Q: What is the target?

A: The beta subunit of R-phycoerythrin (cpeB) from Prochlorococcus marinus subsp. pastoris.

Q: Its sequence is: MTVSKSNQILSNDRDLENISNKNIEDIKEFINTANSRLDAIDSITNNSHAIAADAVTAMICENQDSVNTKISLDTTNKMSVCLRDGEIILRIVSYLLISDDESVLSKNCLKDLKNTYLALGVPLKNAIRVFELMRDATISDLKSTVNSMKGEKEFLSDLISNTEFQFERIINLLR

The starting binder is a nanobody, numbered sequentially along its chain: QLQLVESGGGLVQPGGSLRLSCEASGFTFSSYTMGWYRQAPGKQRELVAFISTGGSTNYADSVKGRFTISRDNAKNTVYLQMNSLRPEDTAIYYCATYIWEGYTLFDYWGKGTPVTVSS

Co-folded model of the target and the binder:
């Protein structure tokens, strides 16, 4: 937020009133846009279970035998791990979209994610696919949320690009 | 309270076309992957096509290039456009979804709509 205050502005009552009113309106618009961007990011967290759950479901369906529609308990148990981790990952992505503080990736338990999945018998290609589907669903959620908003929507393109970038970093932990 | 209602089935000649619809209620349709399955007499039920919330689609090899799945989230409806129909496409067609309640996966099915392809 940038507010210009100087003694030269304060030396003229008429000039001060005009400059102050314009600066206030510029600040209000900046804050409204920032709030709209934060509301869009907050939707990811609010929908995190639905986003992660659908991504796991879609991955299971992609790998479904065309003759057998039943999903085994072993598959469900293994993939429920991806669902829980997906919810956490969506919170981490939301944080990264707000702050871009890359240190959260090195300080969190995610650095051992690959070894954890190997130990649990979660196929890495399936986990990677889940996270790719989560990325796509997250972008769809952002578009839907922002398109329902009034006002300037210029931030949507940058938000999508950043989302793709953050998901790629997380997916690389499994590669 | 969750309901999936299929429609659009019927009798059609080989080479013909049908469009199946599945209207959903009792859940947030836009948040779930939707699928079409079919069961021919004396056979196991099989996947035909599915469409995810992000728009990703998948098709059984036997229907690729002939069938198209789509969804209209505003109408809570998933569609299956079936072109170039063959006698082996004769089956009851089911709309279905899989829903996680917590960390347990449940399946939900419509009652089905019959499709018969014959001269």
């Amino acid at each position: 937020m940038t507010v210009s205050k100087s003694n030269q502005i304060l030396s003229n009552d008429r000039d001060l009133e005009n400059i102050s009113n314009k600066n206030i309106e510029d600040i209000k618009e900046f804050i409204n846009t920032a709030n709209s961007r934060l509301d869009a990011i907050d939707s990811i967290t609010n929908n995190s279970h639905a986003i992660a759950a659908d991504a796991v479901t879609a991955m299971i369906c992609e790998n479904q035998d065309s003759v057998n529609t039943k999903i085994s308990l072993d598959t469900t148990n293994k993939m429920s791990v991806c669902l829980r981790d997906g919810e956490i990952i969506l919170r981490i992505v939301s944080y990264l979209l707000i702050s871009d503080d890359e240190s959260v990736l090195s300080k969190n338990c995610l650095k051992d994610l690959k070894n954890t999945y190997l130990a649990l018998g979660v196929p890495l290609k399936n986990a990677i696919r889940v996270f790719e589907l989560m990325r796509d669903a997250t972008i769809s959620d952002l578009k839907s949320t922002v398109n329902s908003m009034k006002g300037e929507k210029e931030f949507l393109s940058d938000l999508i690009s950043n989302t793709e970038f953050q998901f790629e970093r997380i997916i690389n932990l499994l590669r | 309270q969750l309901q999936l209602v299929e429609s659009g089935g019927g009798l059609v000649q080989p080479g013909g076309s049908l469009r199946l619809s599945c209207e959903a209620s009792g859940f947030t349709f836009s948040s779930y992957t939707m699928g079409w399955y079919r069961q021919a007499p004396g056979k196991q039920r099989e996947l035909v096509a599915f469409i995810s919330t992000g728009g990703s689609t998948n098709y059984a090899d036997s229907v690729k290039g002939r069938f198209t799945i789509s969804r209209d989230n505003a109408k809570n409806t998933v569609y299956l456009q079936m072109n170039s129909l063959r006698p082996e496409d004769t089956a009851i067609y089911y709309c279905a979804t899989y829903i996680w309640e917590g960390y347990t996966l449940f399946d939900y099915w419509g009652k089905g709509t019959p499709v018969t392809v014959s001269s």

Where is the site?

A: All structures and binding effects here are inferred by computation, not observed. The site comprises target helices and a loop around Q64 to I71. The binder's CDR1 and CDR2 meet target D54, its framework lies against the loop, and its CDR3 rests W100 and Y103 on the helices. Each mutant is built from the best design so far, the reference, and compared with it.

Q: What do I99T and D107Q in CDR3 do?

A: The modelled interface deteriorates. Position 99 has no steady target contact either way, and binder Q107 only grazes target T69, so the contacts leave this unexplained.

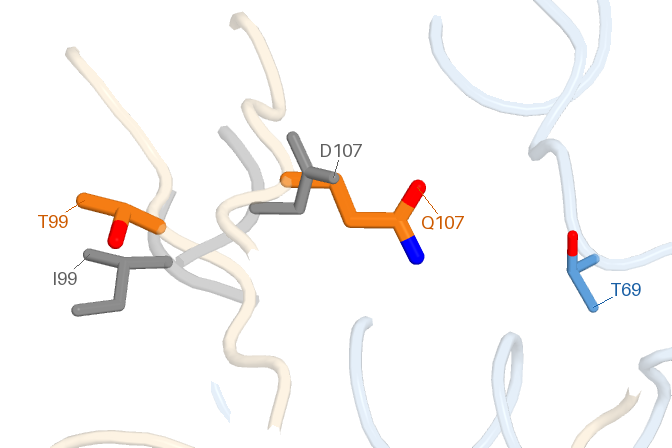
D107Q and I99T with target T69; old side chains are gray, new ones orange and target residues blue. Here and below, any dashes link polar atoms that lie close in one sampled model; the text goes by what most predictions agree on, which may be fewer bonds.

Q: And T53Y in CDR2, with I99T?

A: The modelled interface improves, and both mutations enter the reference. Binder Y53 keeps the backbone hydrogen bond to target D54, trading threonine's side-chain bond for packing against target A137 and S140. The ring's reach may help, though its effect is not separated from I99T.

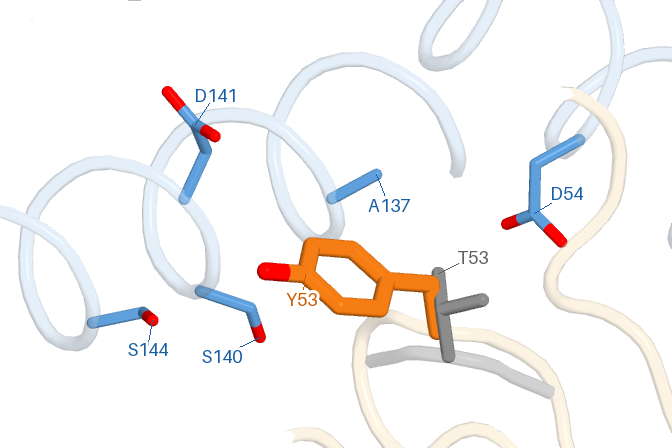
T53Y with target D54, A137 and S140.

Q: What about S52V and Y53T in CDR2?

A: The modelled interface probably deteriorates. Valine, like serine, only brushes target D54 and A58. Binder T53 regains its side-chain bond to D54 but gives up the tyrosine's packing, while binder T33 and L47 lose backbone hydrogen bonds.

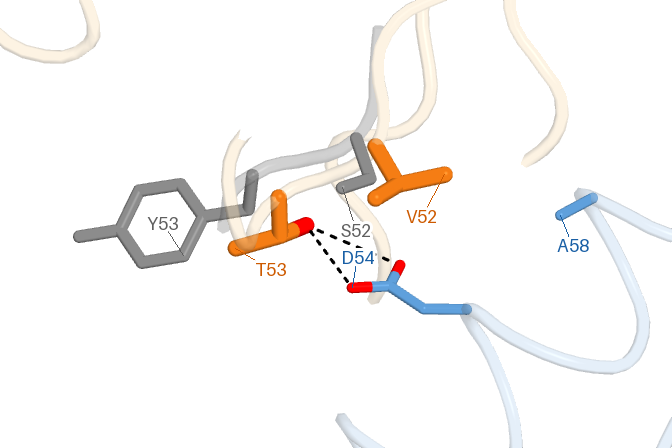
S52V and Y53T with target D54 and A58, the old binder overlaid on the new pose.

Q: Suppose Y53T comes with L105F in CDR3?

A: The modelled interface deteriorates. Binder F105 adds target I60 to leucine's contacts with I71 and T76, but framework Y37 and L47 lose contacts with the target loop, perhaps outweighing that gain.

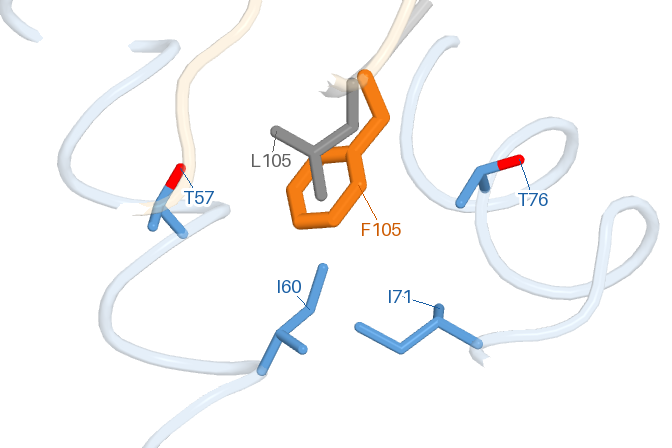
L105F with target T57, I60, I71 and T76.

Q: And S52T with Y53T?

A: Deterioration of the modelled interface is probable. Binder T52 still only skims target D54 and A58, and position 53 again exchanges its ring packing for a hydrogen bond.

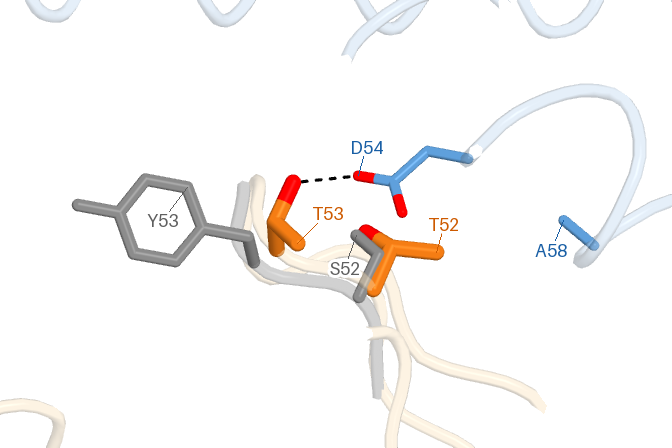
S52T and Y53T with target D54 and A58, the old binder superimposed.

Q: How about Y53T with T97A in CDR3?

A: The modelled interface improves, making this the reference, with T53, A97 and T99. Neither residue at 97 steadily touches the target, but the pose shifts. Binder R45, F50 and S52 gain packing against target V67, A58 and D54 respectively, while binder T33 and Y37 lose hydrogen bonds. The smaller alanine may let the binder settle differently, though it is not tested alone.

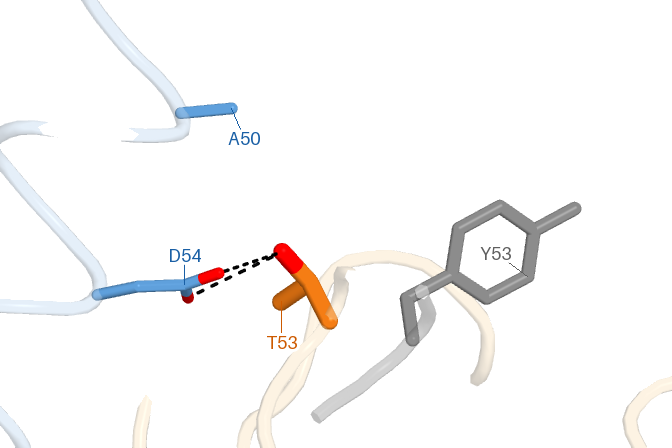
Y53T with target A50 and D54, the old binder overlaid on the new pose.

Q: What follows from A97T and E101K in CDR3?

A: The modelled interface deteriorates sharply. Neither position makes steady contact before or after, but binder R45 leaves target V67 and binder G54 loses its backbone bond to target D54. The charge reversal might contribute; contacts alone do not explain so large a drop.

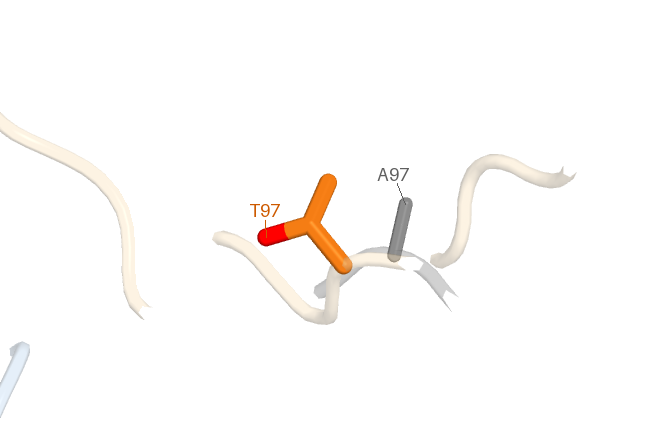
A97T, with no target residue near enough to draw.

Q: And A97T with D107E?

A: The modelled interface deteriorates. In the reference, binder D107 rests against target I71, whereas E107 finds no steady partner here. The same binder R45 and G54 contacts disappear.

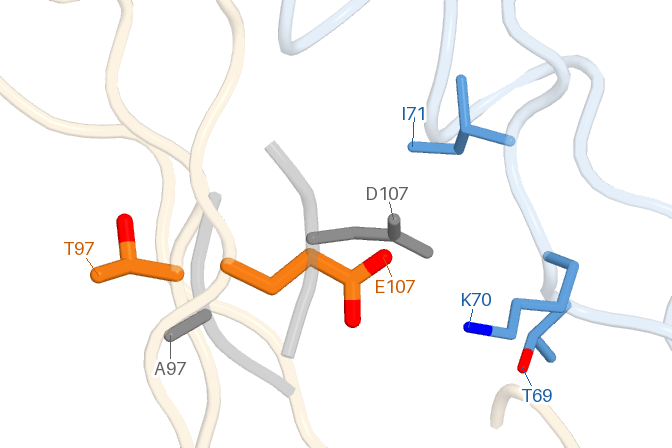
D107E and A97T with target T69, K70 and I71.

Q: What if F50W in CDR2 accompanies A97T?

A: There is a slight deterioration in the modelled interface. Tryptophan keeps phenylalanine's packing against target A58, C61 and E62, adding a hydrogen bond to the C61 backbone. However, the pose shifts, and binder S52 and G54 lose contacts with target D54.

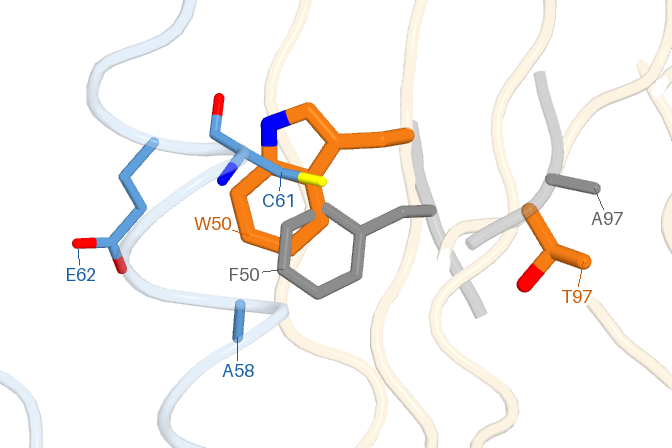
F50W and A97T with target A58, C61 and E62.

Q: And G35T in CDR1, with A97T?

A: The modelled interface deteriorates greatly. Neither original residue steadily touches the target, and the mutant has no reliable pose. A branched side chain replacing glycine may crowd its neighbours, but that is conjecture.

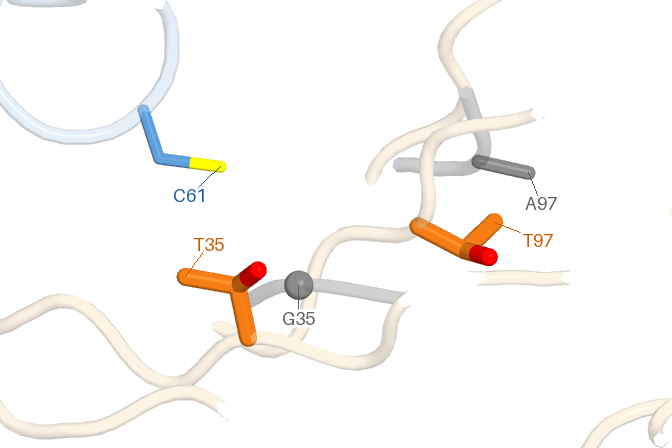
G35T and A97T with target C61.

Q: How does Y32H in CDR1 fare with A97T?

A: The modelled interface deteriorates slightly. Histidine grazes target D54, where tyrosine has no steady contact. Binder T33 and Y37 regain hydrogen bonds, but binder T33, R45 and S52 lose packing. Every mutant restoring T97 does worse, suggesting alanine suits this position, although each carries another mutation.

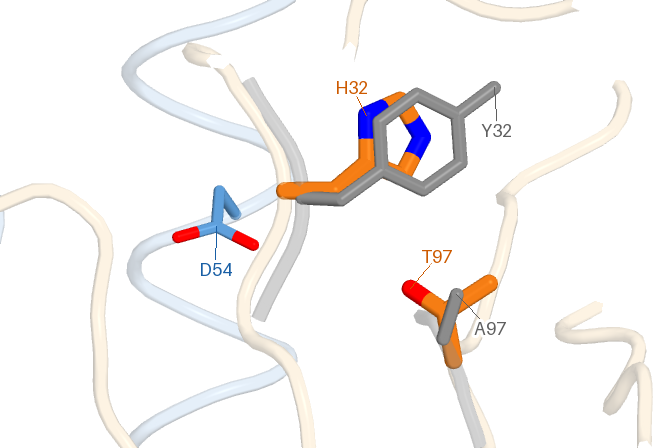
Y32H and A97T with target D54, the old binder superimposed.

Q: What about S52T and S56H in CDR2, plus D107E?

A: The modelled interface improves, and all three join the reference. Binder T52 adds a hydrogen bond to its packing against target D54, and binder H56 newly brushes target A58, E62 and L133. Binder E107 replaces packing against target I71 with a hydrogen bond to its backbone. No single mutation can take the credit. S52T and D107E also appear in earlier, rejected mutants, so their value may depend on context.

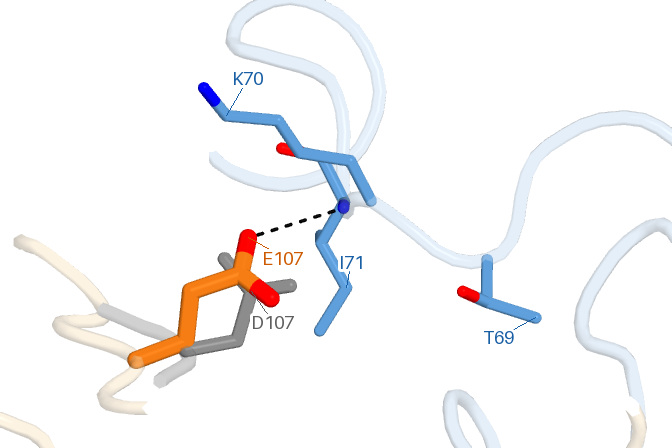
D107E with target T69, K70 and I71.

Q: And F27S in CDR1, with F50W and T52V?

A: The modelled interface is essentially unchanged, so the reference stays. Binder W50 adds packing against target L133 and a hydrogen bond to target E62, while binder V52, lacking a hydroxyl, loses the bond to target D54. These effects may cancel. Position 27 makes no steady contact.

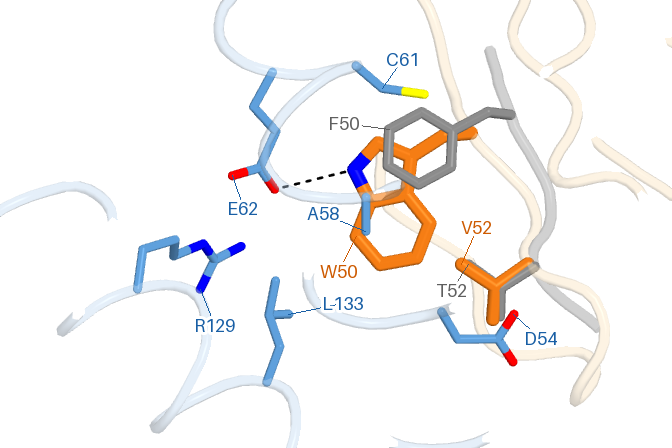
F50W and T52V with target D54, A58, C61, E62 and L133.

Q: What does F50N do alone?

A: The modelled interface deteriorates severely. Phenylalanine spans target A58, C61 and E62, whereas the small, polar asparagine reaches only C61. Binder Y37 also loses its contacts with target Q64 and T69. This stretch of helix appears to need a broad ring against it.

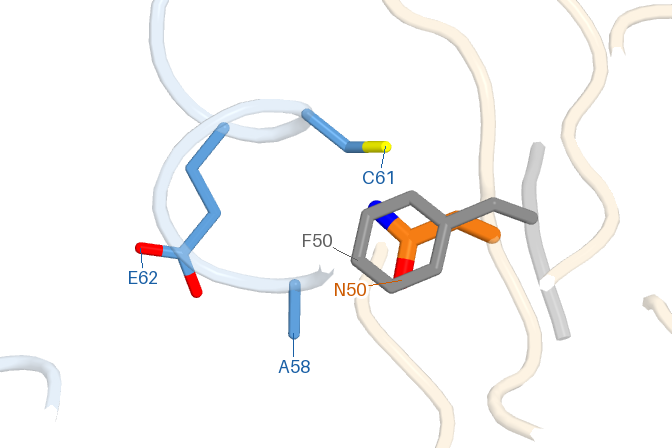
F50N with target A58, C61 and E62.

Q: And F27S and G35A in CDR1, with Y108H in CDR3?

A: The modelled interface holds about level, and the reference is kept. None of these positions steadily contacts the target, before or after. Binder Y37 trades target Q64 and T69 for V67, while binder T33 and Q44 gain hydrogen bonds.

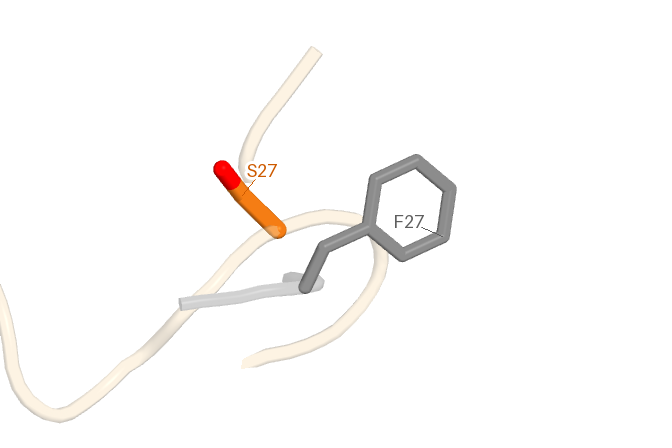
F27S, with no target residue near enough to draw.

Q: Which design is best overall?

A: The one carrying S52T, S56H, T97A, I99T and D107E. Its interface is confidently modelled and predicted to be far better than the starting one.

Its sequence is: QLQLVESGGGLVQPGGSLRLSCEASGFTFSSYTMGWYRQAPGKQRELVAFITTGGHTNYADSVKGRFTISRDNAKNTVYLQMNSLRPEDTAIYYCAAYTWEGYTLFEYWGKGTPVTVSS

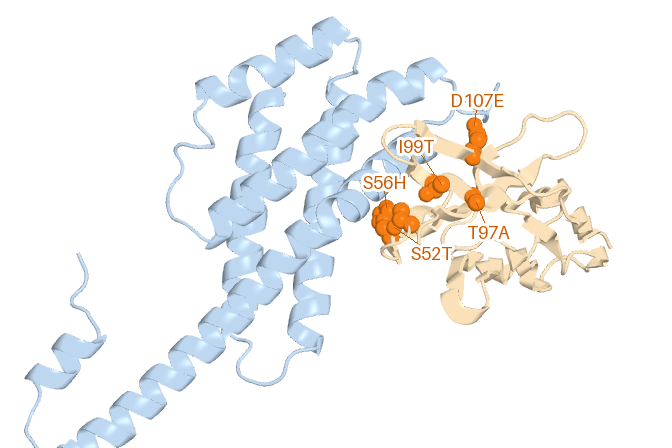
The final complex, target pale blue and binder pale orange, with side chains that differ from the start as orange spheres.

Q: What does this target want from a binder?

A: The predictions most clearly favor an aromatic residue at binder position 50, covering target A58, C61 and E62. They also favor small hydroxyl-bearing residues at binder 52 and 53, hydrogen-bonding to target D54, in combination with alanine at 97 and a glutamate at 107 that reaches the target I71 backbone.

Other binder aromatics carry much of the modelled interface, though no mutant tests them. Y98 lies against target T57, C61 and I71, W100 covers target A53, V56 and L83, Y103 bonds to target E87, and framework Y37 bonds to target Q64.

The predictions disfavor a small polar residue at binder 50 and combinations restoring T97, especially with G35T or E101K. An added local contact is no guarantee of predicted improvement when contacts with target D54 or the loop are lost elsewhere.